User: An aromatic residue in the third loop of this nanobody rests on the target, the bacterial ribosomal protein uL29, between greasy and basic side chains. Here are the two chains, each numbered sequentially.
Target, uL29: MKWTEIKTKQVSELEHDLATAKARIVDLRFKAQSGALKHVHEIGSARKEISHLLTRIHQLRHTDGSSDISGKQE
Starting nanobody: QVQLQESGGGLVQAGGSLRLSCAASGSIDDDVEMGWYRQAPGKQRELVAVILSGVTRYADSVKGRFTISRDNAKNTVYLQMDSLRPEDTAVYYCNALPFSPYPPDYWGQGTQVTVSS

Predicted structure:
């Protein structure tokens, strides 16, 4: 999922996408172990997608729902 | 830095149960992928169970017998191992994988599980 698509979504949509991506990376872990995963960099791509989703959800919570929690850094 | 410490290993008879614990020195939350691996003598390390938020998965060899869980308040991940078999004999390792562009994998030192027939 591209960053440009992530930036246009609401938090609820992003949380759904995040749950889907988490299930996918866990399945990829076991595919890699069984030899069923053709391209090991799919794991890296899935990690990057999750990282982007978490970053965006964190941004939105800091500007909307998280605006009540000032000083949030990491 | 996160340091991981496994405990709960030991000697158990076939059909018995053990619960492994993995205590983290730093904060682990639902967005950190936690897993249990094992390595038997002369074999390569294999993935046994993974938990990421509410998603859990297991190797086919342990499905239905092992349960992974986490307690974020205690910064601890558990592996409940039931109906143990001699082939489950291995050193069990806890693993943590945060989702950032460049963190290393975090590994515990391992805890020995020995299942006697």
């Amino acid at each position: 999922m591209k960053w440009t698509e992530i930036k246009t979504k609401q938090v609820s949509e992003l949380e759904h996408d995040l749950a889907t991506a988490k299930a996918r990376i866990v399945d990829l872990r076991f595919k890699a172990q069984s030899g069923a995963l053709k391209h090991v960099h799919e794991i890296g791509s899935a990690r990057k997608e999750i990282s982007h989703l978490l970053t965006r959800i964190h941004q939105l919570r800091h500007t909307d729902g998280s605006s009540d929690i000032s000083g949030k850094q990491e | 830095q996160v340091q991981l410490q496994e405990s709960g290993g030991g000697l158990v008879q076939a059909g018995g149960s053990l619960r492994l614990s993995c205590a983290a020195s730093g904060s682990i939350d639902d967005d950190v992928e936690m897993g249990w691996y094992r390595q038997a003598p002369g074999k390569q390390r294999e993935l046994v169970a993974v938990i990421l938020s509410g998603v859990t998965r297991y190797a086919d060899s342990v499905k239905g017998r092992f349960t992974i869980s986490r307690d974020n308040a205690k910064n601890t991940v558990y592996l409940q191992m039931d109906s143990l078999r001699p082939e489950d004999t291995a050193v069990y390792y806890c693993n943590a994988l945060p989702f950032s562009p460049y963190p290393p994998d975090y590994w515990g030192q391992g805890t020995q599980v020995t299942v006697s027939s």
The aromatic is F99. What surrounds it?

Expert: F99, in CDR3, packs on I25, R47 and I50 of the target. Nearby, CDR1 offers two acids: D31 forms a salt bridge with target K22 and packs on L54, while E33 pairs with target R29. In CDR2, V50, L52 and V55 cover target V26, and R57 forms a salt bridge with target D27. Framework L47 packs on target R29 and F30. Structures and binding effects here are all computed, not measured, so take each one as a prediction.

User: Trial 1 combines D30W, V50H and F99Y. What happens?

Expert: D30, in CDR1, only grazes target K22; V50 packs on target V26 and F30; F99 sits as described. The triple mutant is far less likely to bind, by the model, so the parent sequence stays. No dependable placement emerges for the new side chains. One possible reason is that a bulky W30 and a more polar H50 suit their surroundings poorly, but the trial can't separate the three mutations.

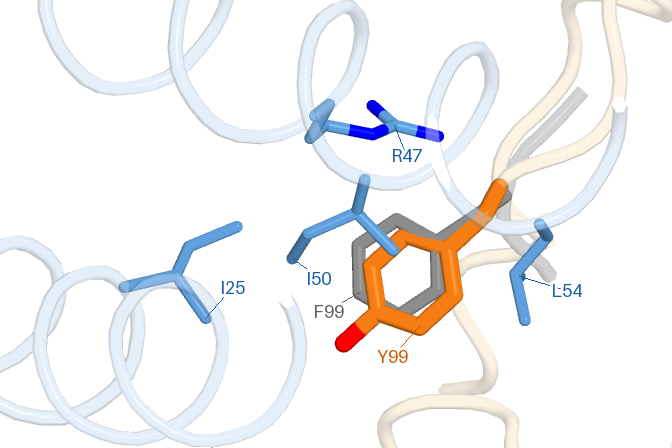
F99Y with target I25, R47, I50 and L54; the old side chain is gray, the new one orange and the target's residues blue. Only one of the repeated predictions is pictured each time, with dashes for its possible hydrogen bonds; the discussion ignores those that don't recur across predictions.

User: Trial 2 is L52F + R57K, both in CDR2. What do the old residues do?

Expert: L52 packs on target K22 and V26. R57 packs on V26 and F30 and holds the salt bridge with D27. The predicted effect of the pair is positive, and both mutations carry forward into a new parent sequence. F52 now also reaches target I25 and I50, while K57 keeps all of R57's contacts. The larger aromatic surface probably helps, though the pair was never split. Elsewhere, S53 loses a hydrogen bond to target K22 and the backbone of D30 gains one.

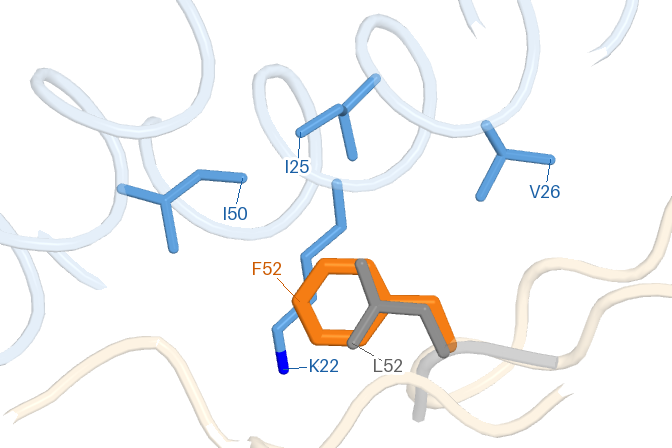
L52F with target K22, I25, V26 and I50.

User: Trial 3 is F99Y alone, on that new parent. Does a hydroxyl belong beside I25 and I50?

Expert: Computed binding goes up, and Y99 joins the parent sequence. It keeps F99's packing on target I25, R47 and I50, and adds a hydrogen bond to R29 plus one from its own backbone to S51. The likely reason is that tyrosine stays aromatic while gaining a polar group. F99Y also appeared in trial 1, so suspicion there shifts towards D30W and V50H, allowing for the different parent.

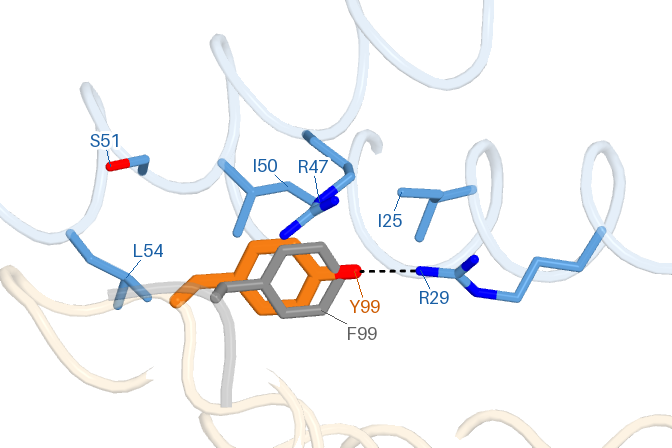
F99Y with target I25, R29, R47, I50, S51 and L54.

User: Trial 4 is E33S + S53Y. What is at stake?

Expert: E33 packs on target R29 and forms a salt bridge with it; S53, in CDR2, packs on target K22. The double mutant is far inferior by the computed score, and the parent sequence is kept. The model can't place it reliably. Serine has no charge to offer R29, which may be part of the problem, but the added bulk of Y53 could matter as much.

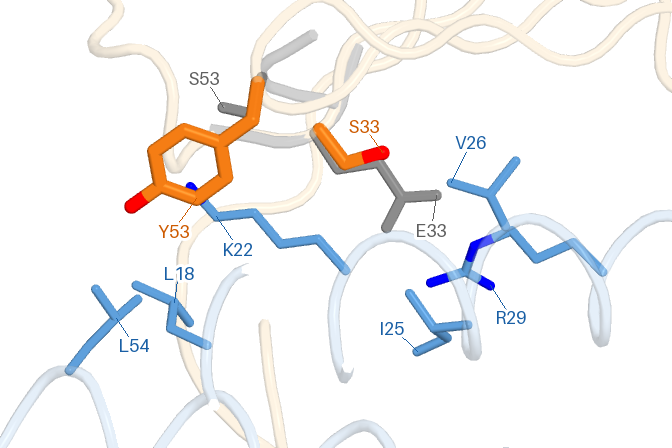
S53Y and E33S, laid onto the earlier design's pose, with target L18, K22, I25, V26, R29 and L54.

User: Trial 5 goes the other way at position 53, with V32T + S53G. V32 is in CDR1; does it touch anything?

Expert: V32 has no lasting contact with the target, and S53 still packs on K22. The pair is predicted to be neutral, so the parent sequence is unchanged. G53 has almost no side chain and hardly meets K22, while T32 remains out of contact. S53's packing therefore seems to contribute little, unless the two mutations offset each other.

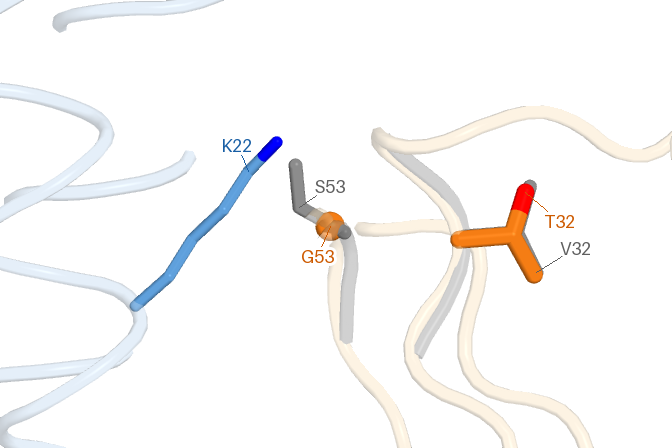
S53G and V32T with target K22.

User: Trial 6 is S27Q + D105Q, one mutation in CDR1 and one in CDR3. Is either residue in contact?

Expert: S27 is not, but D105 forms a salt bridge with target R47. By the model, the double mutant is about as likely to bind as the parent sequence, which stays. Q105 carries no charge and loses the salt bridge, while Y102 begins to pack on target S51. That bridge may be worth little here, or the new packing may make up for it.

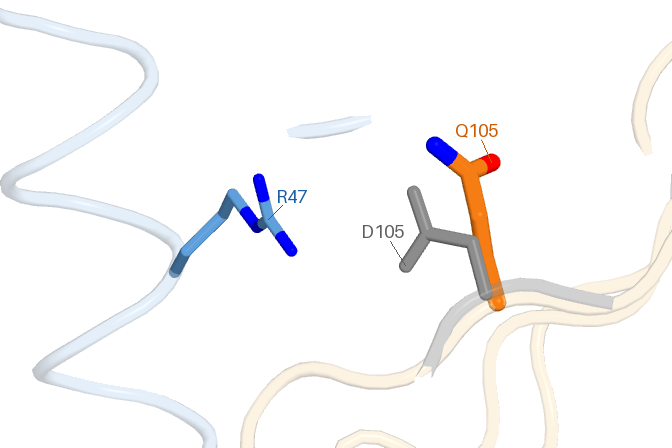
D105Q with target R47.

User: Trial 7 has three mutations: D31S, F52I and P101K. Which of the old residues are working?

Expert: Two of them. D31 bridges to target K22 and packs on L54, and F52 covers K22, I25, V26 and I50. P101, in CDR3, has no steady contact. The combination is predicted to be strongly deleterious, and the parent sequence stands. S31 keeps only the L54 packing, I52 keeps only K22, and K101 stays free. V55 also loses its packing on target V26. Lost charge and lost aromatic surface are both plausible causes, and they can't be told apart here.

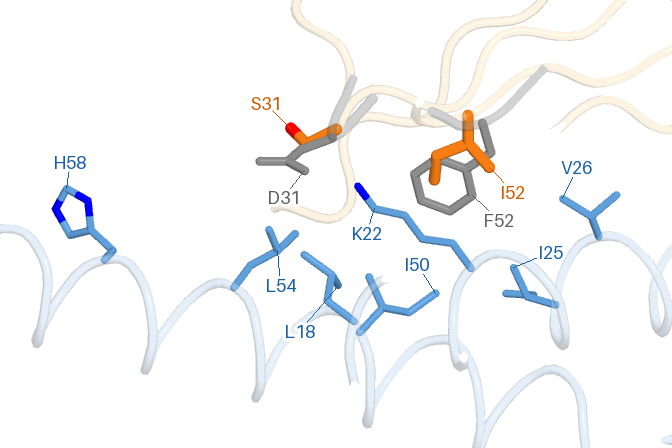
F52I and D31S with target L18, K22, I25, V26, I50, L54 and H58.

User: Trial 8 returns leucine to position 52: F52L + L97I. What about L97?

Expert: L97, in CDR3, only brushes target R29, whereas F52 has the broad contacts just described. The predicted effect is neutral, and the parent sequence remains. L52 gives up target I25 and I50 but still packs on K22 and V26; I97 grazes R29 and R47. Leucine may be greasy enough to serve here, or I97 may hide a small cost.

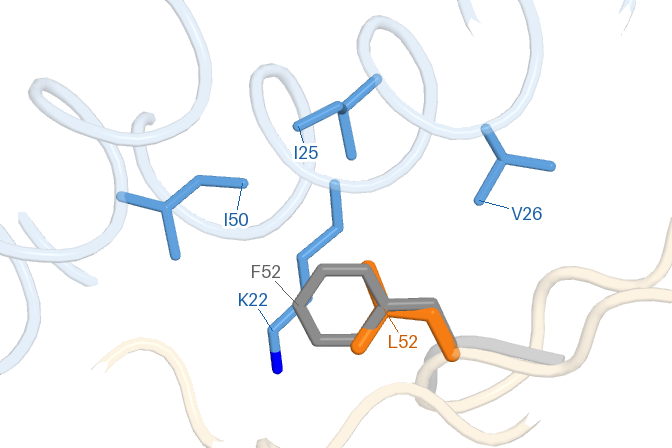
F52L with target K22, I25, V26 and I50.

User: Trial 9 is just S27T in CDR1. Could one extra methyl matter?

Expert: S27 has no steady contact to lose. Computed binding stays about level, and the parent sequence is retained. T27 makes no steady contact either, which fits a position away from the main interface.

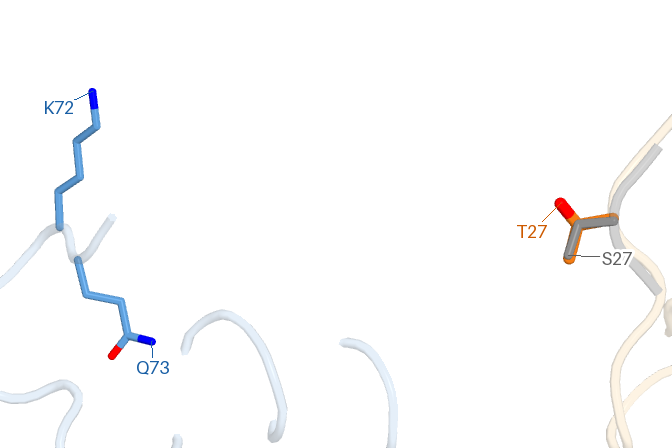
S27T with target K72 and Q73.

User: Trial 10 is D31T + K57L. Both old residues are charged, aren't they?

Expert: Yes, and both are paired: D31 with target K22, and K57 with target D27, where it also packs on V26 and F30. Without those charges the design is much less likely to bind, by the model, and the parent sequence holds. No trustworthy position is found for either new side chain. Neither T31 nor L57 can form a salt bridge, a likely reason, though their shares are unknown.

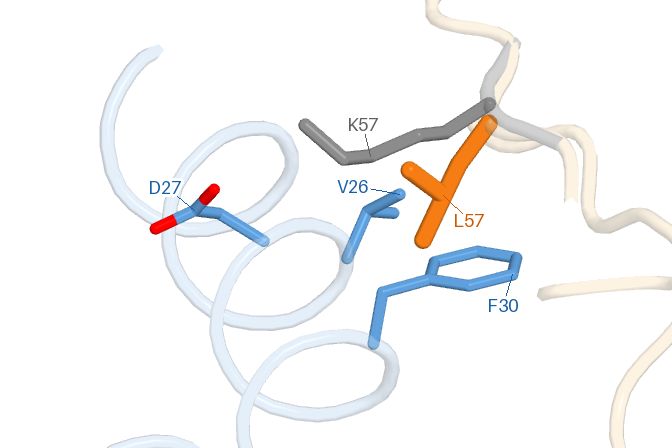
K57L, laid onto the earlier design's pose, with target V26, D27 and F30.

User: Trial 11 is E33Q + P101R. Does E33 need its charge?

Expert: E33 has the salt bridge with target R29, and P101 has no steady contact. The pair is predicted to be neutral, so the parent sequence stays. Q33 replaces the bridge with a hydrogen bond to R29, R101 touches nothing steadily, and D105 loses its bridge to target R47. A polar side chain that can still bond to R29 may be sufficient, unless R101 is compensating from a distance.

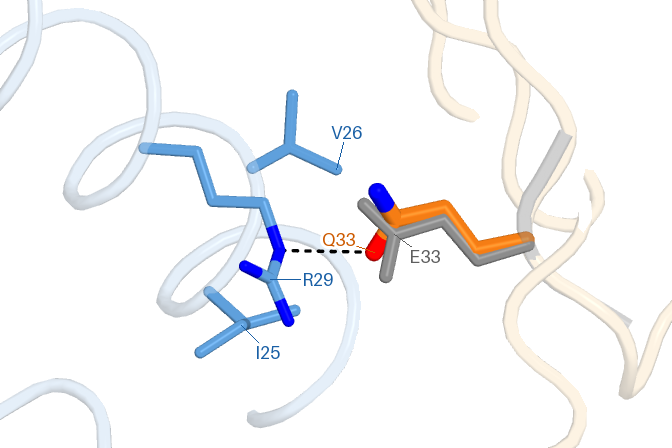
E33Q with target I25, V26 and R29.

User: Trial 12 is K57I + Y99L. What would those replace?

Expert: K57's salt bridge with target D27, and Y99's packing on I25, R47 and I50 together with its bonds to R29 and S51. The double mutant is far inferior by the computed score; the parent sequence is kept. The modelled interface no longer settles. I57 has no charge for D27, and L99 has neither a ring nor a hydroxyl, so either could contribute.

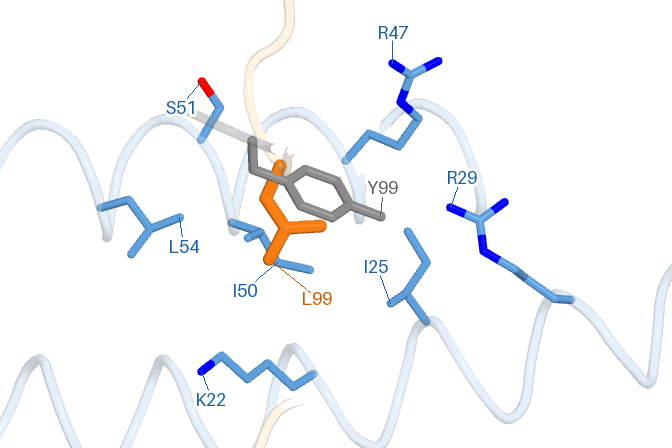
Y99L, laid onto the earlier design's pose, with target K22, I25, R29, R47, I50, S51 and L54.

User: Trial 13 is D31F + Y99F. Position 99 goes back to its starting residue, so is D31 the real question?

Expert: Largely. D31 holds target K22 and packs on L54, while Y99 has the contacts listed above. Computed binding drops sharply, and the parent sequence stays. F31 still packs on L54 but has no charge for K22; F99 keeps R47 and I50 but loses I25 and both hydrogen bonds. Since phenylalanine was already tolerated at 99, the size of the drop hints that D31F is costly too, without proving it.

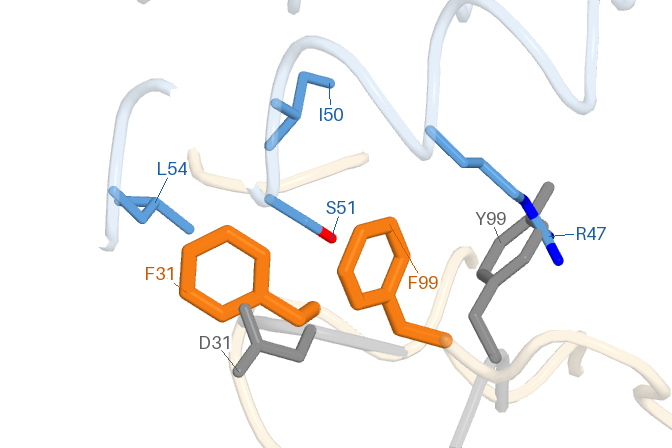
Y99F and D31F, with the old binder laid onto the new pose, and target R47, I50, S51 and L54.

User: Trial 14 is E33R, on its own. What faces it?

Expert: Target R29, which E33 packs on and pairs with. The mutation is predicted to be severely deleterious, and the parent sequence is unchanged. The model finds no convincing pose. With nothing else altered, the likely explanation is simple: R33 sets one positive charge against another.

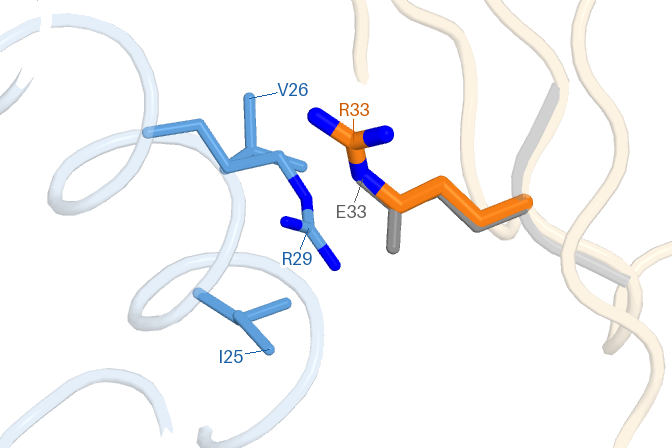
E33R, laid onto the earlier design's pose, with target I25, V26 and R29.

User: Trial 15 makes three CDR3 mutations: L97I, S100G and P103D. Do the old residues do much?

Expert: Very little. L97 grazes target R29, S100 grazes L54, and P103 has no steady contact. The triple mutant is superior by the computed score, and all three mutations enter the parent sequence. Yet I97 merely grazes R29 and R47, and neither G100 nor D103 makes steady contact. The contacts don't explain the gain, and no single mutation can claim it.

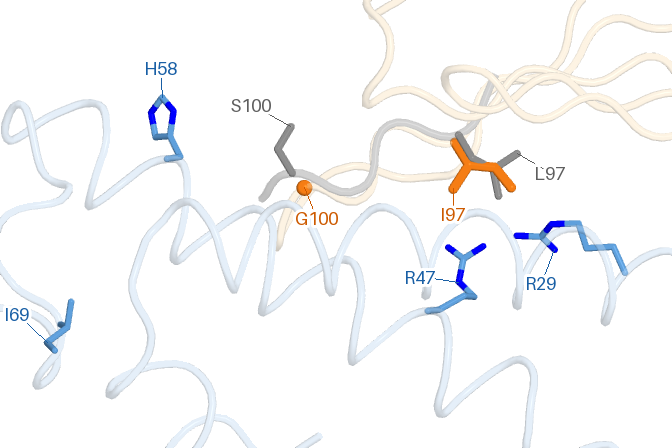
L97I and S100G with target R29, R47, H58 and I69.

User: Trial 16 is F52Q + V55L + Y99E, on that updated parent. What does V55 touch?

Expert: V55, in CDR2, packs on target A23 and V26; F52 and Y99 have their usual broad contacts. This design is far less likely to bind, by the model, so the parent sequence stays. L55 keeps V55's contacts, but Q52 retains only K22, and E99 swaps all of Y99's contacts for packing on L54. New contacts from I97, P98 and G100 to target R29 or R47 don't rescue it. Putting polar or charged groups where aromatics met I25 and I50 is a likely cause, with the shares unresolved.

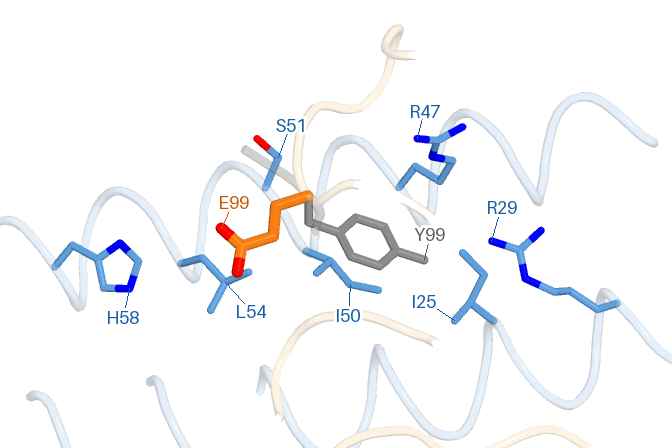
Y99E with target I25, R29, R47, I50, S51, L54 and H58.

User: Which design is best overall, then?

Expert: The parent sequence from trial 15, carrying L52F, R57K, L97I, F99Y, S100G and P103D. It is predicted to be far better than the starting nanobody.
Best design: QVQLQESGGGLVQAGGSLRLSCAASGSIDDDVEMGWYRQAPGKQRELVAVIFSGVTKYADSVKGRFTISRDNAKNTVYLQMDSLRPEDTAVYYCNAIPYGPYDPDYWGQGTQVTVSS

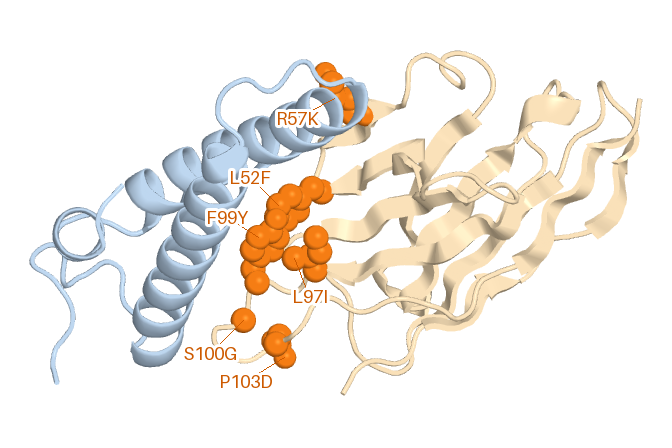
The whole final complex, with the target pale blue, the binder pale orange, and the side chains that differ from the start as orange spheres.

User: What does this target want from a binder?

Expert: The predictions favor matching its charges around a greasy centre. At position 99, they favor tyrosine, which packs on target I25, R47 and I50 and bonds to R29; phenylalanine is workable but weaker by the model, and leucine and glutamate appear only in failing combinations. At 52, a large greasy side chain suits K22, I25, V26 and I50. Phenylalanine arrived with a gain and leucine held level, while isoleucine and glutamine sat in poor combinations.

At 33, avoid a positive charge facing target R29: that is the clearest single-mutation warning. Glutamate works, and glutamine may. At 31, keep aspartate for target K22, since serine, threonine and phenylalanine all came with large predicted losses, though never alone. At 57, keep a positive charge for target D27; arginine and lysine both serve, while leucine and isoleucine appear only in failures.

V50, V55 and L47 add greasy contact around V26 and F30, but their own importance is untested in isolation. Positions 27, 32 and 53 look tolerant of the small changes tried, although tyrosine at 53 remains suspect. Finally, the gain from the 97, 100 and 103 trio is a reminder that visible contacts don't account for everything the model prefers.